Biochemist: The target is a bacterial 4-hydroxy-4-methyl-2-oxoglutarate aldolase, and the binder is an 87-residue minibinder.

Target sequence: MNSMPDFSTCDLCDAHKSDTTGAFRVLPPMFRDFGGLQRFAGPVVTVQCLDDNSLVKAAVESVGEGRVLVVDGGASLRRALLGGTLGAAAANNGWAGVLIDGCVRDAAELAVCQTGIRALGLMPLPTERRQQGLRDLVVRIQGVWVRPGDWLYADEDGTVIADRPLHAA

Starting binder: SMREYVRRYLEEMVKTYRGPPTEAEYADIARFFDHAKRFAARLFRNGKDEQAEEAFEVLEDYARRYHKDPGRALRELREAYEEAKAR

Folding the sequences together gives this model.
Amino acid sequence: MNSMPDFSTCDLCDAHKSDTTGAFRVLPPMFRDFGGLQRFAGPVVTVQCLDDNSLVKAAVESVGEGRVLVVDGGASLRRALLGGTLGAAAANNGWAGVLIDGCVRDAAELAVCQTGIRALGLMPLPTERRQQGLRDLVVRIQGVWVRPGDWLYADEDGTVIADRPLHAA
Amino acid sequence: SMREYVRRYLEEMVKTYRGPPTEAEYADIARFFDHAKRFAARLFRNGKDEQAEEAFEVLEDYARRYHKDPGRALRELREAYEEAKAR
Repeated sequence: MNSMPDFSTCDLCDAHKSDTTGAFRVLPPMFRDFGGLQRFAGPVVTVQCLDDNSLVKAAVESVGEGRVLVVDGGASLRRALLGGTLGAAAANNGWAGVLIDGCVRDAAELAVCQTGIRALGLMPLPTERRQQGLRDLVVRIQGVWVRPGDWLYADEDGTVIADRPLHAA
Repeated sequence: SMREYVRRYLEEMVKTYRGPPTEAEYADIARFFDHAKRFAARLFRNGKDEQAEEAFEVLEDYARRYHKDPGRALRELREAYEEAKAR
């Protein structure tokens, strides 16, 4: 069982709501919770793809080290970027969570994965795998810039992004 | 090929349209264009110059054929290309 930091996105917002620098950001309320963990946080790893989950697969099949994979699918609703097999891989490899600006599938399988999984919705049609994509870049998620090494915090009330860990040690 | 990869992403969507694009469909066209444009610019930053050139060529054709405001889209595309290629 992963050790989760103690945090509340509402408390983090109360503490940082006066920020004008962009170091603290809040994702718009477009993401649904599909995973077995409703609360998760960690340093961010980013992927950008064009309806191709090749790099999503590569990432979740590698050691997660408590990181959160943020997938910039450009909010495409046309194909699922992650399903039950890859959700299980993310959990088994120690990813704190996966947040996808796009769709997922296999809802029942995802719900029992011991990791965070957030996405825009369900789409039963999968992507093809074309061995393309880019990793470790700044991505734009629903109008919010997210950088490798940012910290992501997600709970029942939403998702916040910071340029550093904000939770108590 | 990168040309085929980007073209499929962009054109698979527009092939589902029936007649002139609606307002929502034009928004999707622009969103897919912007997403692929950022991807193409980053190919240069990752040392994939030939692939970047292919991607930008596809984006140019796509903007001319489908974008609601092709002139603005092409200017933005040229700016992104020049900025990315300079680095």

Where do they meet?

Structural biologist: Two binder helices lie across a patch of target strands and loops, which includes Gln48, Leu50, Leu134 and several arginines. All structures and binding effects here are computed predictions, not experimental measurements.

Biochemist: Each step mutates the current lead, initially the starting binder. What do Glu12→Leu and Arg38→Val do?

Structural biologist: Predicted binding is much weaker. Glu12, on the first helix, forms salt bridges with target Arg78 and Arg79, whereas leucine only rests against Arg78. On the second helix, valine gives up Arg38's contacts with target Arg140 and Trp145. Either loss could matter.

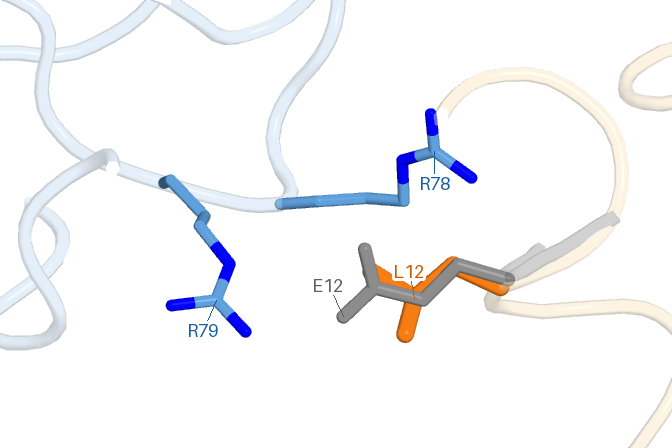
Glu12→Leu beside target Arg78 and Arg79, with the old side chain gray, the new one orange and target residues blue. Throughout, dashed lines are the polar contacts of just the one model drawn; some don't hold up in repeat predictions, and the text doesn't count them.

Biochemist: And Glu12→Val with Arg38→Ala?

Structural biologist: Again, much weaker predicted binding. Val12 only grazes target Arg78, and Ala38 hardly reaches target Gln48. As in the previous step, binder Tyr5 also loses its hydrogen bond to target Asp52. Small neutral side chains seem to lack the charge or reach for this pair of positions.

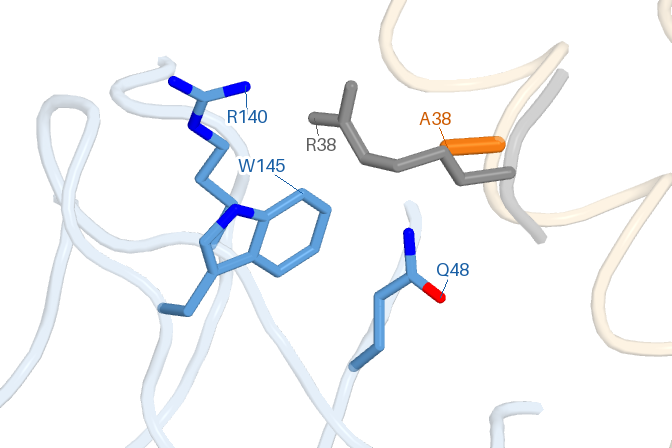
Arg38→Ala with target Gln48, Arg140 and Trp145.

Biochemist: What about Phe32→Arg and Phe39→Met, both on the second helix?

Structural biologist: Binding is predicted to be far weaker, with no reliable placement of the binder. Phe32 lies against target Ser76 and Arg78, where an arginine might be repelled. Phe39 covers target Gln48, Leu50, Gly133 and Leu134, which flexible methionine may do less well. Both explanations are inferences from the old contacts.

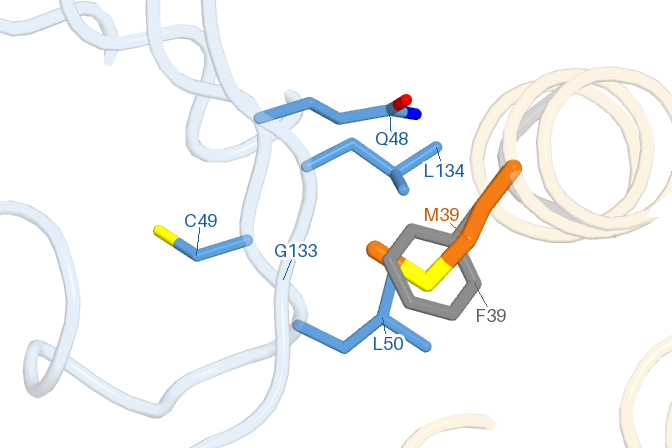
Phe39→Met with target Gln48, Leu50, Gly133 and Leu134.

Biochemist: How does His35→Ile fare alone?

Structural biologist: It makes predicted binding much weaker. His35, on the second helix, nestles among target Gln48, Leu50, Asp72, Gly73 and Gly74 and hydrogen-bonds to the backbone of target Cys49. Isoleucine has neither the flat ring nor its polar nitrogens, a plausible cause, although the variant's position on the target is uncertain.

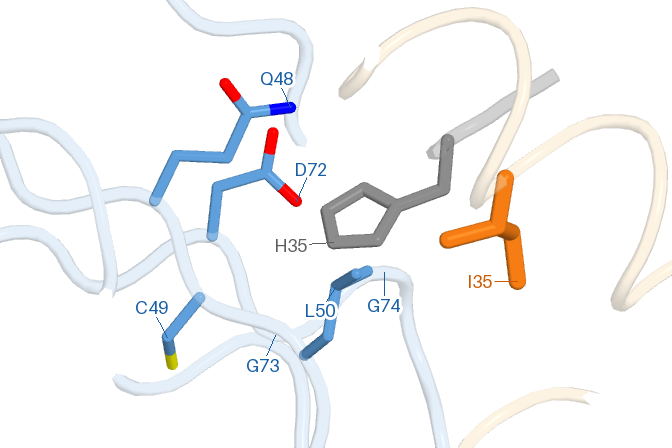
His35→Ile among target Gln48, Cys49, Leu50 and Asp72.

Biochemist: What happens with Arg8→Met and Leu43→Phe?

Structural biologist: The pair gives far weaker predicted binding. Met8, on the first helix, still touches target Arg130 but cannot keep Arg8's salt bridge to target Glu128. Phe43 meets target Leu134 just as leucine does, gaining no partner for its extra bulk. Hydrogen bonds to target Asp52 and Gln48 also disappear elsewhere, so the cause is hard to assign.

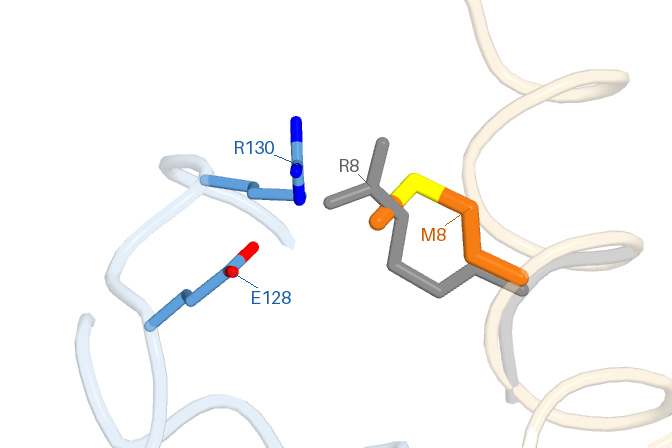
Arg8→Met with target Glu128 and Arg130.

Biochemist: And Tyr5→Arg, early in the first helix?

Structural biologist: Predicted binding is weaker. Tyr5 sits against target Leu50, Asp52, Arg130 and Gln132, hydrogen-bonding to Asp52 and the Leu50 backbone. Arginine finds no lasting contact, and the binder docks differently. That suggests the tyrosine helps set its orientation.

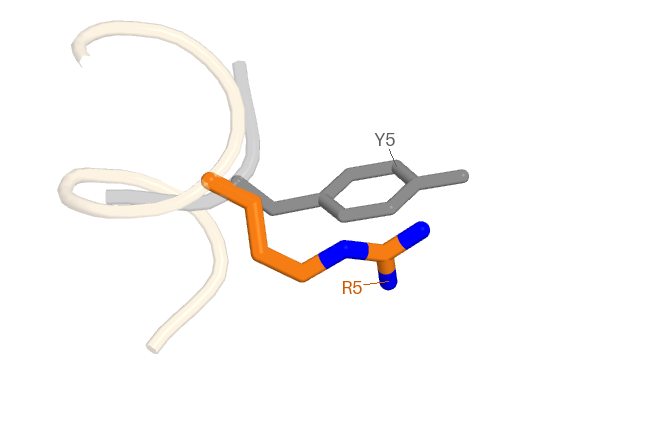
Tyr5→Arg, with the old binder superimposed on the new pose.

Biochemist: What does Phe39→Trp do?

Structural biologist: It weakens predicted binding. Tryptophan keeps phenylalanine's neighbors and adds target Gln132, but binder His35 loses touch with target Leu50. The larger ring may disturb the fit nearby, so reaching more of the target need not help.

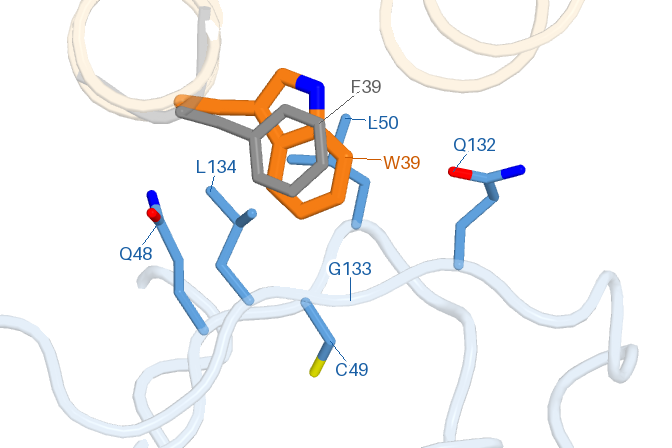
Phe39→Trp with target Gln48, Leu50, Gln132 and Leu134.

Biochemist: How about Glu12→Asp with Phe39→Gly?

Structural biologist: Predicted binding comes out much weaker, and no dependable arrangement emerges. Aspartate keeps the charge but may fall short of target Arg78 and Arg79. Glycine removes the ring lying on target Leu50 and Leu134, and tends to loosen helices. This step cannot separate those effects.

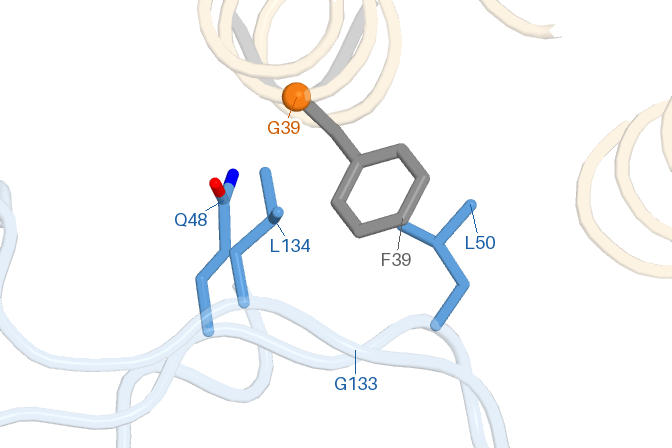
Phe39→Gly superimposed on the earlier pose, with target Gln48, Leu50, Gly133 and Leu134.

Biochemist: What comes of Asn46→Ala?

Structural biologist: Predicted binding is stronger, and this variant becomes the current lead. Position 46, at the end of the second helix, only brushes target Leu134 either way. Elsewhere, binder Arg42 gains contact with target Gln48, while binder His35 loses target Leu50. These contacts don't clearly explain the gain; alanine's preference for helices may contribute.

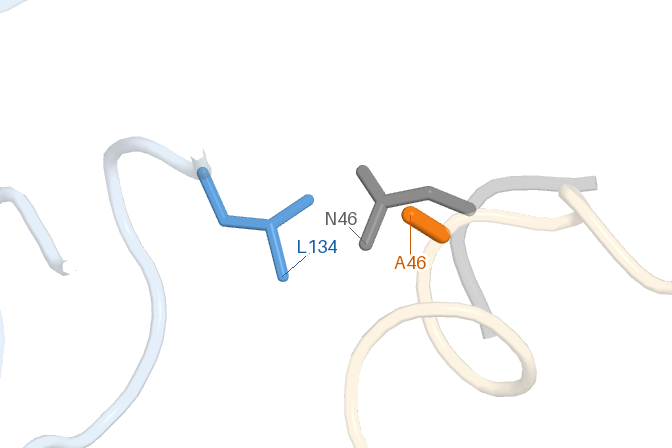
Asn46→Ala near target Leu134.

Biochemist: With Ala46 in place, what do Arg8→Asp and Arg42→Lys do?

Structural biologist: Together they strengthen predicted binding, and both join the current lead. Arg8 holds a positive charge close to target Arg130, whereas Asp8 forms a salt bridge with it. On the second helix, Lys42 preserves hydrogen bonds to target Gln48 and the Val138 backbone, and lies against target Leu134 and Leu137. Replacing repulsion with attraction is a likely explanation, but neither mutation is tested alone.

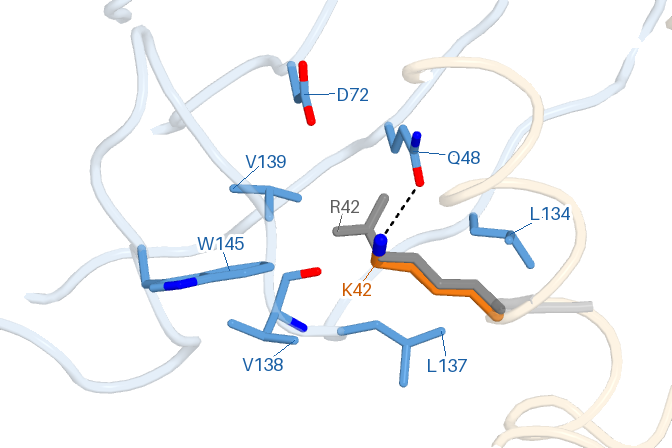
Arg42→Lys with target Gln48, Leu134, Leu137 and Val138.

Biochemist: And Tyr9→Leu with Lys42→Leu?

Structural biologist: Much weaker binding is predicted. Tyr9, on the first helix, contacts target Leu50 and Asp51 and makes a backbone hydrogen bond with target Arg78; leucine retains only Leu50. Leu42 touches target Gln48, but its hydrocarbon side chain cannot replace lysine's hydrogen bonds. Binder Tyr5 and Arg31 lose hydrogen bonds too, and new packing around target Leu50 apparently fails to compensate.

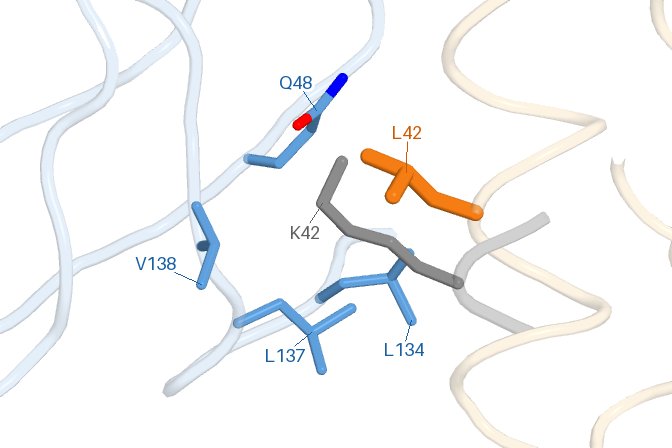
Lys42→Leu with target Gln48, Leu134, Leu137 and Val138.

Biochemist: What about Tyr5→Phe and Asp8→Glu?

Structural biologist: Predicted binding is far weaker, and the binder has no trustworthy docking position. Phenylalanine lacks the hydroxyl that Tyr5 offers target Asp52 and the Leu50 backbone. Glutamate stays negative, but its extra length may suit target Arg130 less well. Either conservative mutation could be responsible.

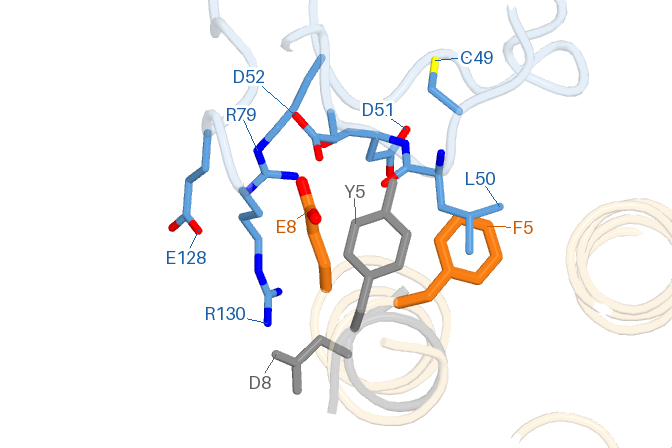
Tyr5→Phe and Asp8→Glu superimposed on the earlier pose, with target Leu50, Asp52 and Arg130.

Biochemist: How do Arg38→Gln and Phe39→Asn fare?

Structural biologist: They leave predicted binding much weaker. In the current lead, Arg38 leans on target Arg140 despite their like charges, and Phe39 spans target Leu50 and Leu134. Neither replacement holds a stable contact, and the binder shifts its pose. A small polar amide probably covers those leucines poorly.

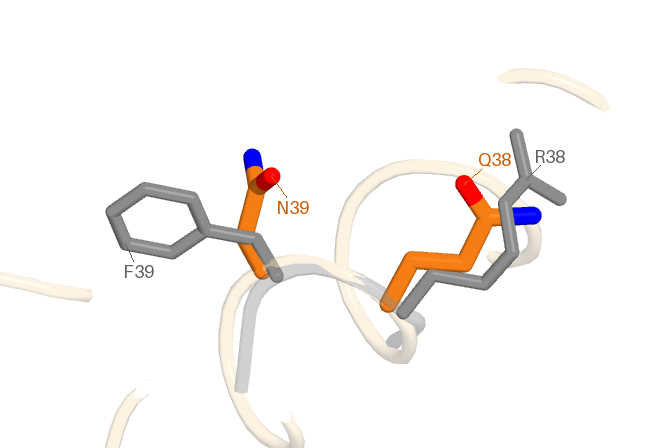
Arg38→Gln and Phe39→Asn, with the old binder superimposed on the new pose.

Biochemist: What follows from Tyr9→Val and Glu12→Trp?

Structural biologist: Weaker predicted binding. Val9 still meets target Leu50 and Asp51, but the backbone hydrogen bond with target Arg78 goes. Trp12 rests against target Arg79 and Leu125, giving up glutamate's salt bridge to Arg79. Binder Tyr5 and Arg31 again lose hydrogen bonds, while a new salt bridge from binder Asp28 to target Arg78 may soften the loss.

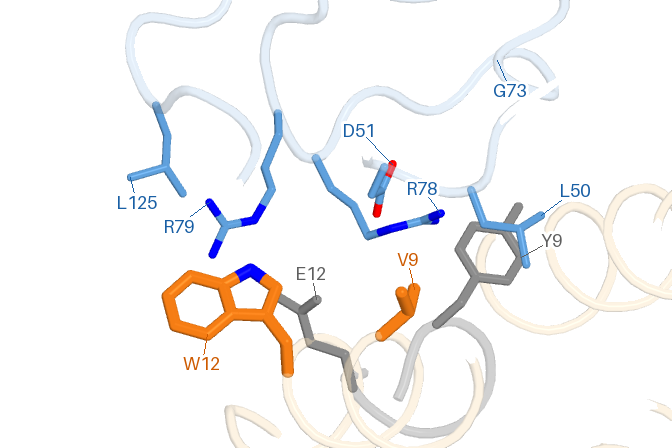
Tyr9→Val and Glu12→Trp with target Leu50, Asp51, Arg78, Arg79 and Leu125.

Biochemist: And Phe32→Asp with Lys42→Asn?

Structural biologist: Binding is predicted to be stronger, so both enter the current lead. Asp32 trades phenylalanine's packing for a salt bridge with target Arg78. Asn42 keeps the hydrogen bonds to target Gln48 and the Val138 backbone, suggesting they need no positive charge. Binder Val6 and Lys48 gain contacts with target Leu50 and Leu134 respectively, though binder Arg31 and His35 lose hydrogen bonds. The credit cannot be divided between the mutations.

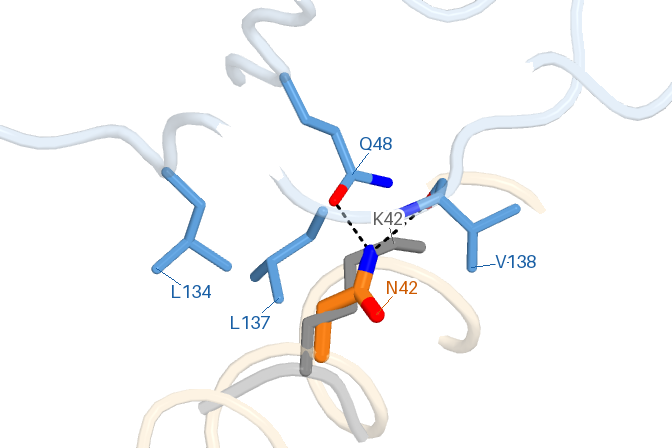
Lys42→Asn with target Gln48, Leu134, Leu137 and Val138.

Biochemist: Which design ranks best overall?

Structural biologist: The one carrying Asp8, Asp32, Asn42 and Ala46. Its predicted binding is much stronger than the starting binder's, and its interface is modelled with confidence.

Final binder: SMREYVRDYLEEMVKTYRGPPTEAEYADIARDFDHAKRFAANLFRAGKDEQAEEAFEVLEDYARRYHKDPGRALRELREAYEEAKAR

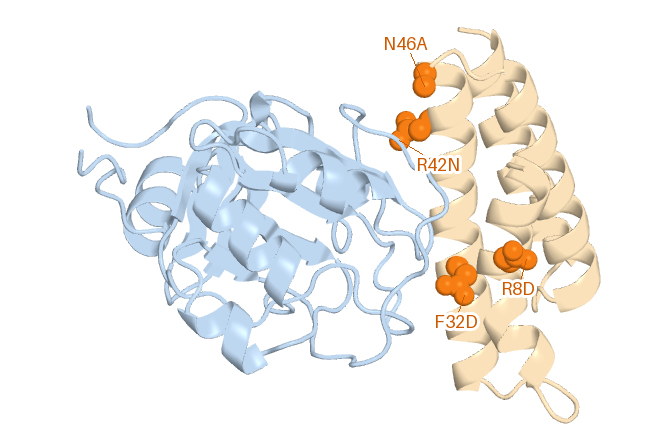
The whole final complex, with the target pale blue, the binder pale orange and side chains that differ from the start as orange spheres.

Biochemist: So what does this target want from a binder?

Structural biologist: The predictions favor three rings on the binder: Tyr5 with its hydroxyl by target Asp52, His35 bonding to the target's Cys49 backbone, and Phe39 over target Leu50 and Leu134. A single mutation at each weakens predicted binding.

Around them, the predictions favor acidic side chains facing the target's arginines: Asp8 for Arg130, Glu12 for Arg78 and Arg79, and Asp32 for Arg78. They also favor a hydrogen-bonding side chain at binder position 42 and keeping Tyr9 and Arg38, although all of this rests on paired mutations. At the edge, binder Ala46 is preferred to asparagine.

What they disfavor is replacing those rings, even with the larger tryptophan at 39. With the same caution about pairs, they also argue against hydrophobic residues at binder position 12, leucine at 42, and arginine at 8 or 32, where it would face the target's own positive charges.